Sequence swaps in a nanobody against a DUF1493 family protein

The target is a DUF1493 family protein from Enterobacteriaceae, and the sequence used may be only one domain of it.

Target sequence: MNPHSRQLGPIIIYFLKTARFSEKEIALLTYDTRLFHDLDLFGDTAENILEILQREFNVDMSSFKFDKYFPTEYSQDVKHIDKLNTLLFFKFNAIARKHFLNIKEKVDGIYANYRPITLHMIEMSIREKKWADSIE

Starting nanobody sequence: QVQLVESGGGLVQAGGSLRLSCAASGSTFGINPMGWYRQAPGKQREVVATSTRSGITAYADSVKGRFTISRDNDKNTVDLQMNNLKPEDTADYYCRALVKIIPGLYDVYWGQGTQVTVSS

In silico complex, binder last:
Amino acid sequence: MNPHSRQLGPIIIYFLKTARFSEKEIALLTYDTRLFHDLDLFGDTAENILEILQREFNVDMSSFKFDKYFPTEYSQDVKHIDKLNTLLFFKFNAIARKHFLNIKEKVDGIYANYRPITLHMIEMSIREKKWADSIE
Amino acid sequence: QVQLVESGGGLVQAGGSLRLSCAASGSTFGINPMGWYRQAPGKQREVVATSTRSGITAYADSVKGRFTISRDNDKNTVDLQMNNLKPEDTADYYCRALVKIIPGLYDVYWGQGTQVTVSS
Repeated sequence: MNPHSRQLGPIIIYFLKTARFSEKEIALLTYDTRLFHDLDLFGDTAENILEILQREFNVDMSSFKFDKYFPTEYSQDVKHIDKLNTLLFFKFNAIARKHFLNIKEKVDGIYANYRPITLHMIEMSIREKKWADSIE
Repeated sequence: QVQLVESGGGLVQAGGSLRLSCAASGSTFGINPMGWYRQAPGKQREVVATSTRSGITAYADSVKGRFTISRDNDKNTVDLQMNNLKPEDTADYYCRALVKIIPGLYDVYWGQGTQVTVSS
């Protein structure tokens, strides 16, 4: 089996269960899954999930800088993203589709300003007992 | 799987108030936004109010100034305070939540609904 395959190992599965992901959600994830960019985790929720590394796995998080990877809960970046989320909540009509796509393009640009955290990085940080700041 | 449970519906006289609550249970990370739809007899289901995790709210024009949505991110609950109720607000009220699974893919969850009846 390719070590970069979609099948998650027991260390990362335990982390995800500790973070209260369901079995159904875990089945959809891969090592390439990104916490902010793919799962829309940010703000206090992301802080709480990453604290699991220090609290439950004794990972040295001294080099971790939150705003490199995530917007804060009430930042302007989150507010722009949430405008898109509000449009998705309201049933979307064809007239708004071009406007929706323009907003999505701007939101995609916001995501590009943040460094991704993958599940691979999480597992490597647990194995190394130190926050992994490199992306493979 | 997310489950949404509504409460707080009932019978109230015009001019009165009700507070609806919706709690999400099960796997709740990634829920954004949460809010309320309603459906009156013989009408299509319509949006009432929504709240995002960052606190962005939106309301249907028909309820602005009378209804207030609030969200507790820690409990994954959303409440709808309905004041100055009118008979036209009579409907089944449904909690709705979106959960982003991967980019471009959302699951949509609905509650079973709670009935609000406003008598004249």

The structures and outcomes below are all a prediction model's view of the interface, not laboratory measurements. Residues are numbered sequentially along each chain.

Round 1 paired Asn32Lys with Gly35Tyr, both in CDR1, and the pair was predicted to be destabilizing for binding. The starting design stayed the running best. In it, binder Asn32 hydrogen-bonded to target Asp82, while Gly35 made only slight contact with target Phe89. The model could not place the variant with confidence, so its new contacts are unknown. Lysine could in principle still attract an aspartate, which makes the added bulk of Tyr35 the likelier problem, though the pair cannot separate the two.

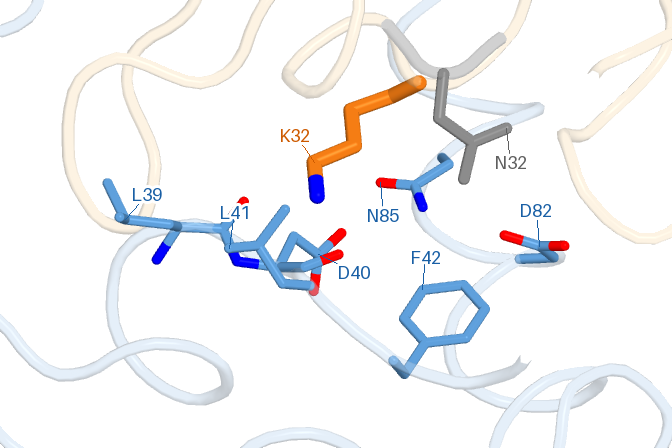
Close-up of Asn32Lys laid onto the earlier design's pose, with the old side chain gray, the new one orange, and target residues Leu39, Asp40, Leu41, Phe42, Asp82 and Asn85 blue. The close-ups each come from a single predicted structure, whose polar contacts are dashed; only those that persist from model to model count as bonds in the text.

Round 2 combined Gly35Ser in CDR1 with Tyr106His in CDR3. Against the target, this form was predicted to perform worse than the running best, and it was not carried forward. Tyr106 had packed against target Leu88, with Gly35 again only grazing Phe89. No reliable pose emerged for the variant. Histidine's smaller, more polar ring is probably a poorer partner for a leucine than tyrosine's, but the serine may have contributed as well.

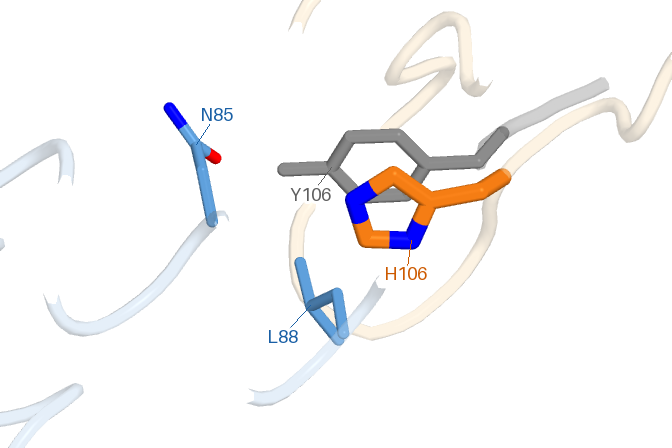
Close-up of Tyr106His laid onto the earlier design's pose, with target residues Asn85 and Leu88.

Round 3 brought Ser27Thr and Gly35Trp together in CDR1. The variant was thought to leave the binder less able to bind the target, so the running best stood. Ser27 had hydrogen-bonded to target Glu25 and packed against it. Threonine keeps the hydroxyl group that makes such a bond possible, so the large tryptophan at position 35 is the more plausible culprit. That remains a guess, since the predicted pose was too uncertain to read contacts from.

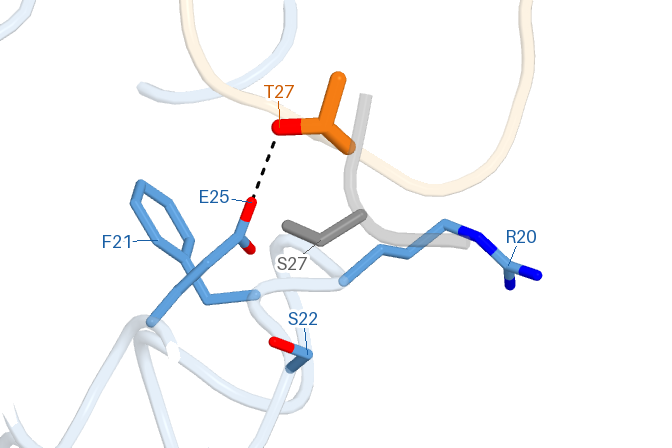
Close-up of Ser27Thr, with target residues Arg20, Phe21, Ser22 and Glu25.

Round 4 tested Thr52Leu with Arg53Met, neighbors in CDR2; predicted target binding was diminished, and both swaps were dropped. Thr52 had hydrogen-bonded to target Asp82 and packed on it. Arg53 had done more: a salt bridge with Glu73, a hydrogen bond to Thr45, another to the backbone of Asp40, and packing on Phe42. The variant's own contacts could not be modelled confidently. Leucine and methionine offer neither charge nor a hydrogen-bonding group of the kind they replaced, which probably suits this acidic stretch of the target badly.

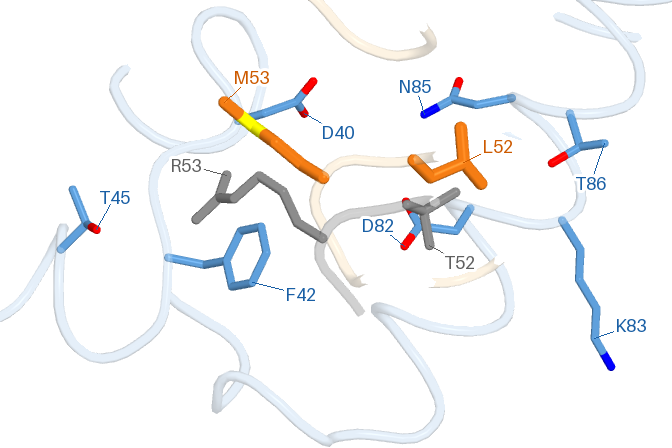
Close-up of Arg53Met and Thr52Leu, with target residues Asp40, Phe42, Thr45, Asp82, Lys83, Asn85 and Thr86.

Round 5 joined Gly30Arg in CDR1 to Arg53Lys in CDR2, and the pair pushed predicted binding strongly upward. Both swaps were carried forward into a new running best. Gly30 had scarcely met target Leu41; Arg30 formed a salt bridge with Glu25, packed on Phe21 and hydrogen-bonded to the backbone of Leu39. Lys53 kept only the hydrogen bond to Thr45, giving up arginine's other contacts. Elsewhere, Thr50 now packed on Thr86 and Ile101 on Glu25. The new charge pairing at Glu25 is the likeliest source of the gain, although neither swap was tested alone.

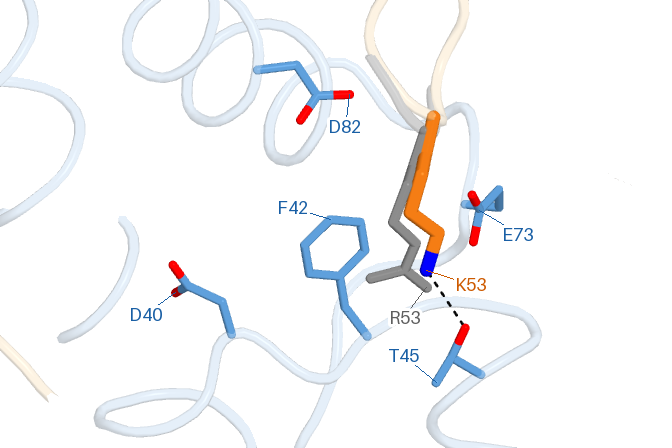
Close-up of Arg53Lys, with target residues Asp40, Phe42, Thr45, Glu73 and Asp82.

Round 6 put Ala58Ile in CDR2 alongside Ile101Val in CDR3, a pair predicted to be destabilizing for binding. The running best was kept. Ala58 had packed on target Thr86 and Phe90; Ile58 held Thr86 but traded Phe90 for Leu87 and Phe92. Val101 lost the packing on Glu25. Further away, Arg30 and Tyr37 lost their hydrogen bonds to the backbones of Leu39 and Phe89, and Pro33 no longer packed on Asn85. The bulkier residue at 58 may have disturbed a close fit.

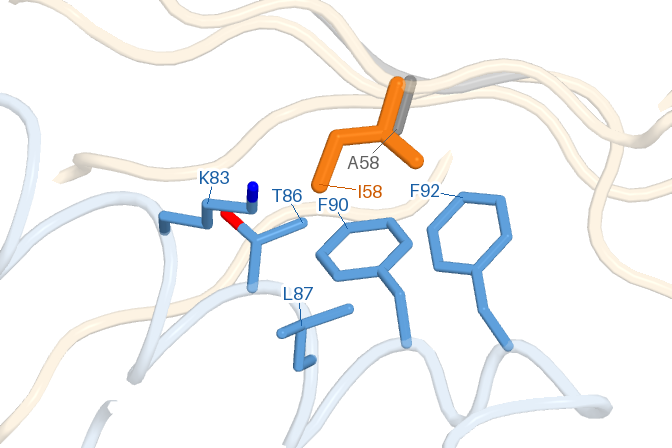
Close-up of Ala58Ile, with target residues Lys83, Thr86, Leu87, Phe90 and Phe92.

Round 7 changed two CDR3 leucines, Leu98Tyr and Leu105Phe. Against the target, the doubly swapped form was predicted to perform worse than the running best, which was retained. Leu98 had packed on target Leu88 and Phe89. Tyr98 stayed on Phe89 and added a hydrogen bond to its backbone, but left Leu88. Phe105 packed on Leu28, which Leu105 had only brushed. The gains were offset by the loss of Phe29's packing on Phe21, Pro33's on Asn85, and Tyr37's hydrogen bond to the Phe89 backbone. Tyrosine is probably too large and polar to replace leucine neatly here.

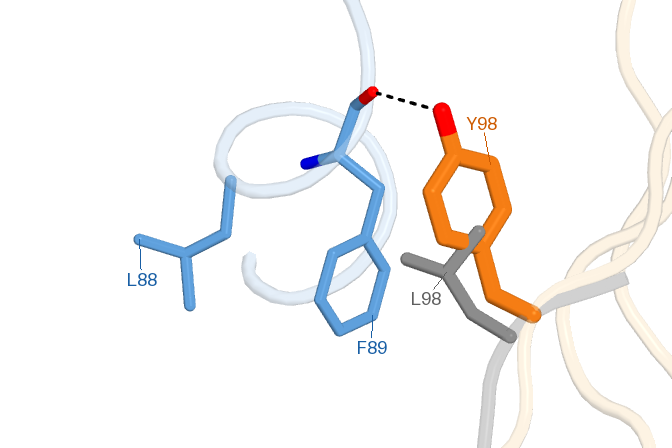
Close-up of Leu98Tyr, with target residues Leu88 and Phe89.

Round 8 coupled Ile56Arg in CDR2 with Lys100Asn in CDR3. The variant was thought to leave the binder far less able to bind the target, and neither swap was kept. Ile56 had packed on target Lys79 and Asp82; Arg56 packed on Asp82 and Lys83. Lys100 had held a salt bridge with Asp40, whereas Asn100 only skimmed Asp38 and Asp40. Hydrogen bonds from Asn32 to Asp82 and from Arg30 to the Leu39 backbone also vanished. Losing the positive charge opposite Asp40 is a likely part of the cost.

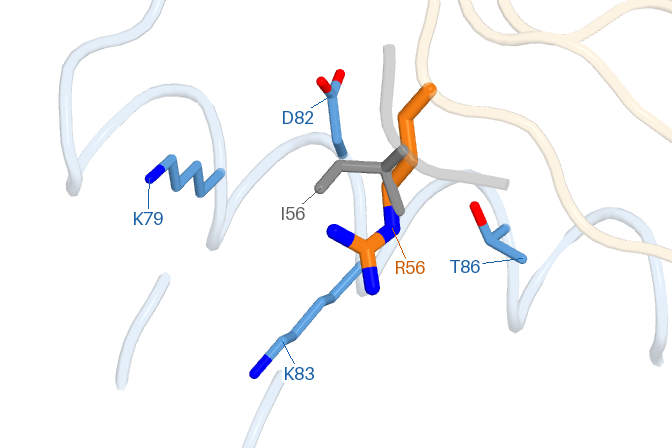
Close-up of Ile56Arg, with target residues Lys79, Asp82, Lys83 and Thr86.

Round 9 set Thr50Ile in CDR2 beside Leu98Tyr in CDR3; predicted target binding was diminished, leaving the running best in place. Thr50 had packed on target Thr86, Phe89 and Phe90, and Ile50 lost the first of these. Tyr98 again kept Phe89 but not Leu88. Ser54 gained packing on Asp82 and Tyr106 on Phe89, yet the hydrogen bonds from Arg30 and Tyr37 to target backbone disappeared, as did Pro33's contact with Asn85. The repeated loss of Leu88 suggests that tyrosine fits poorly at 98, but Ile50 may share the blame.

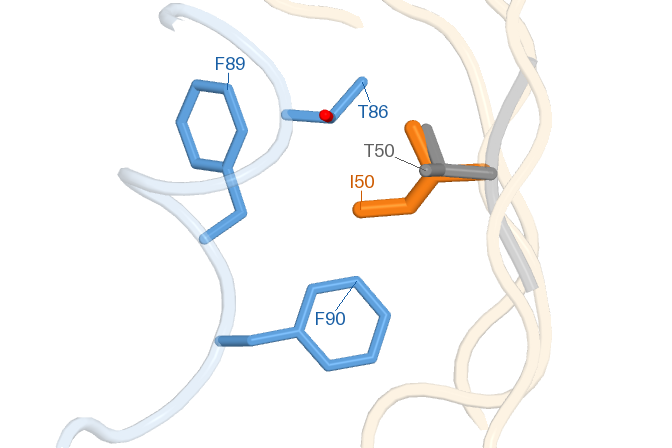
Close-up of Thr50Ile, with target residues Thr86, Phe89 and Phe90.

Round 10 matched Phe29Tyr with Pro33Ile, both in CDR1, and pushed predicted binding sharply downward. The running best did not change. Tyr29 kept its packing on target Arg20, Thr45 and Ile49 and gained a hydrogen bond to the backbone of Ala19, but lost Phe21. Ile33 held no steady contact, where Pro33 had packed on Asn85 and Phe89. Asn32's hydrogen bond to Asp82 was lost too. Since Tyr29 kept most of its surroundings, the empty place at 33 is the likelier weakness.

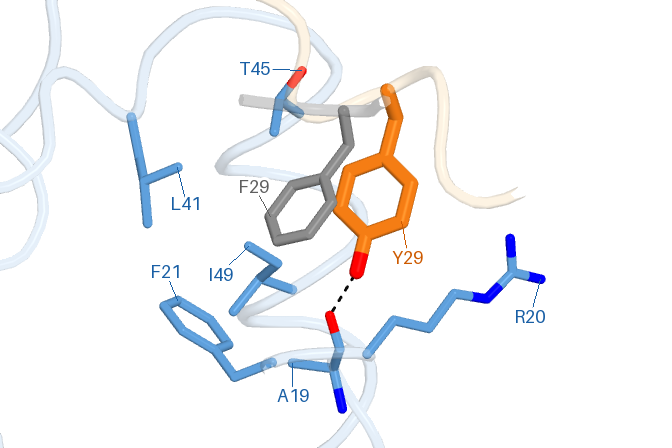
Close-up of Phe29Tyr, with target residues Ala19, Arg20, Phe21, Leu41, Thr45 and Ile49.

Round 11 introduced Ser54Val in CDR2 and Ile101Phe in CDR3, together predicted to be strongly destabilizing for binding. Both were discarded. Ser54 had bonded to target Asp82 through both its side chain and its backbone; Val54 instead packed on Glu73, Tyr74 and Val78. Phe101 moved from Glu25 to Leu28. Lys100 gained hydrogen bonds to Tyr111 and to the backbone of His37, which evidently did not compensate. Valine's side chain cannot hydrogen-bond to an aspartate, a probable reason for the drop.

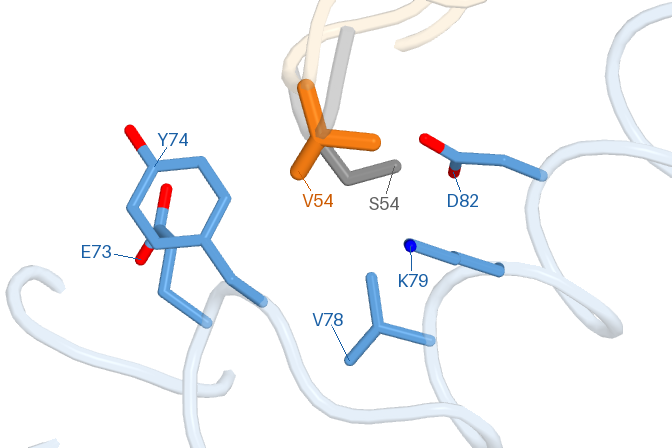
Close-up of Ser54Val, with target residues Glu73, Tyr74, Val78, Lys79 and Asp82.

Round 12 linked Lys53Gly in CDR2 with Ile102Val in CDR3. Against the target, this form was predicted to perform far worse than the running best, so it went no further. Lys53 had hydrogen-bonded to target Thr45; Gly53, with no side chain to reach out, merely approached Asp82. Ile102 had touched Leu28, Leu29, Asp38 and Leu39 lightly, and Val102 kept only faint contact with Leu28 and Asp38. The missing lysine seems the larger loss, though the pair leaves this unproven.

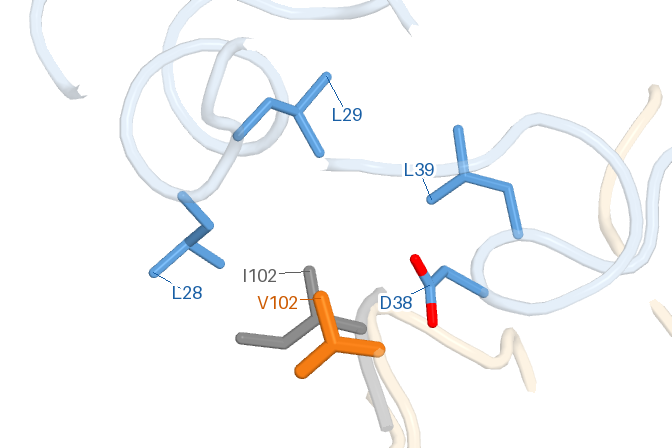
Close-up of Ile102Val, with target residues Leu28, Leu29, Asp38 and Leu39.

Round 13 joined Pro33Met to Gly35Arg in CDR1. The variant was thought to leave the binder far less able to bind the target, and the running best held. Met33 and Arg35 both packed on target Phe90, while Pro33's packing on Asn85 and Phe89 was gone. Tyr37 lost its packing on Phe89 and its hydrogen bond to that residue's backbone, and Asn32 lost Asp82. The weakened hold on Phe89 probably outweighed the new contacts with Phe90.

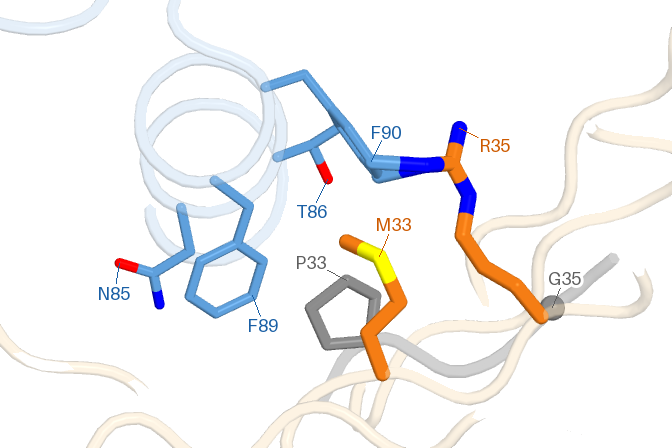
Close-up of Pro33Met and Gly35Arg, with target residues Asn85, Thr86, Phe89 and Phe90.

Round 14 tried Pro33Gly in CDR1 with Ala58Trp in CDR2; predicted target binding was greatly diminished, and the swaps were abandoned. Pro33 had packed on target Asn85 and Phe89, and Ala58 on Thr86 and Phe90. No trustworthy pose was available to show what replaced those contacts. Glycine lacks a side chain to pack with, and tryptophan is far larger than alanine, so either change could plausibly have upset the fit.

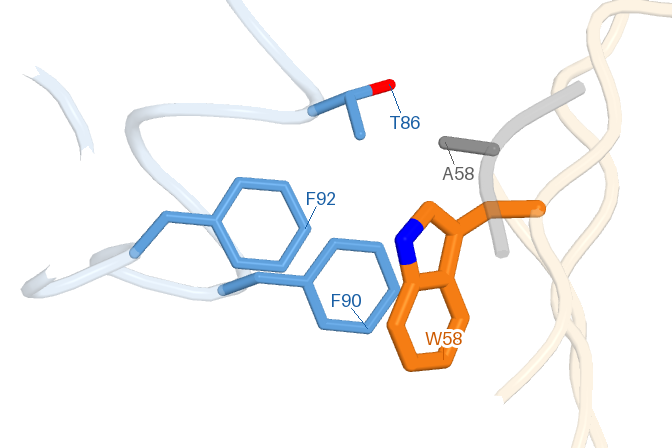
Close-up of Ala58Trp, with target residues Thr86, Phe90 and Phe92.

Round 15 placed Ile102Ala next to Pro103Glu in CDR3, and the pair pushed predicted binding upward. Both swaps were carried forward. Ala102 grazed only target Asp38, less than Ile102 had touched. Pro103 had packed on Asp38; Glu103 formed a salt bridge with Arg34, despite sitting near the like charges of Asp38 and Asp108. Lys100 gained packing on Asp38 and a hydrogen bond to the backbone of His37, while Ile101 lost Glu25. The salt bridge is the likeliest benefit, but the swaps were not separated.

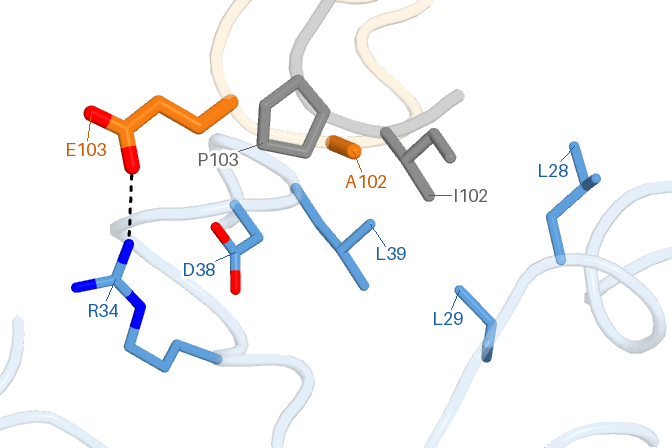
Close-up of Pro103Glu and Ile102Ala, with target residues Leu28, Leu29, Arg34, Asp38 and Leu39.

The overall best is therefore the round 15 design, which carries Gly30Arg, Arg53Lys, Ile102Ala and Pro103Glu and is predicted to bind far better than the starting nanobody.

Final nanobody sequence: QVQLVESGGGLVQAGGSLRLSCAASGSTFRINPMGWYRQAPGKQREVVATSTKSGITAYADSVKGRFTISRDNDKNTVDLQMNNLKPEDTADYYCRALVKIAEGLYDVYWGQGTQVTVSS

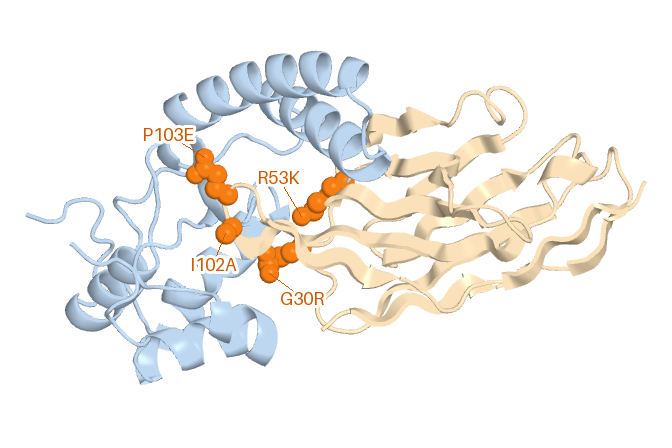
The whole final complex, with the target pale blue, the binder pale orange, and the side chains that differ from the start shown as orange spheres.

Taken together, the predictions favor a binder that grips the target's Phe89 and Phe90 with compact, mostly nonpolar side chains and answers its charged residues around them. Pro33, Thr50, Ala58 and Leu98 line the first region. Every replacement tried there fell in a losing pair, so proline at 33, a small residue at 58 and leucine at 98 look safest, and glycine at 35 is best left alone. Tyr37, Val47 and Arg96 also meet Phe89, but were never varied. Around Asp82, polar Asn32, Thr52 and Ser54 are favored, and greasy replacements at 52 and 54 are best avoided. Positive side chains suit position 30, facing Glu25, and position 100, facing Asp40; at 53, lysine served well beside Thr45, whereas methionine and glycine appeared only in losing pairs. A negative residue at 103 can pair with Arg34, and alanine is tolerated at 102 in that setting. Because every round changed two residues at once, these remain leanings about single positions, not proof.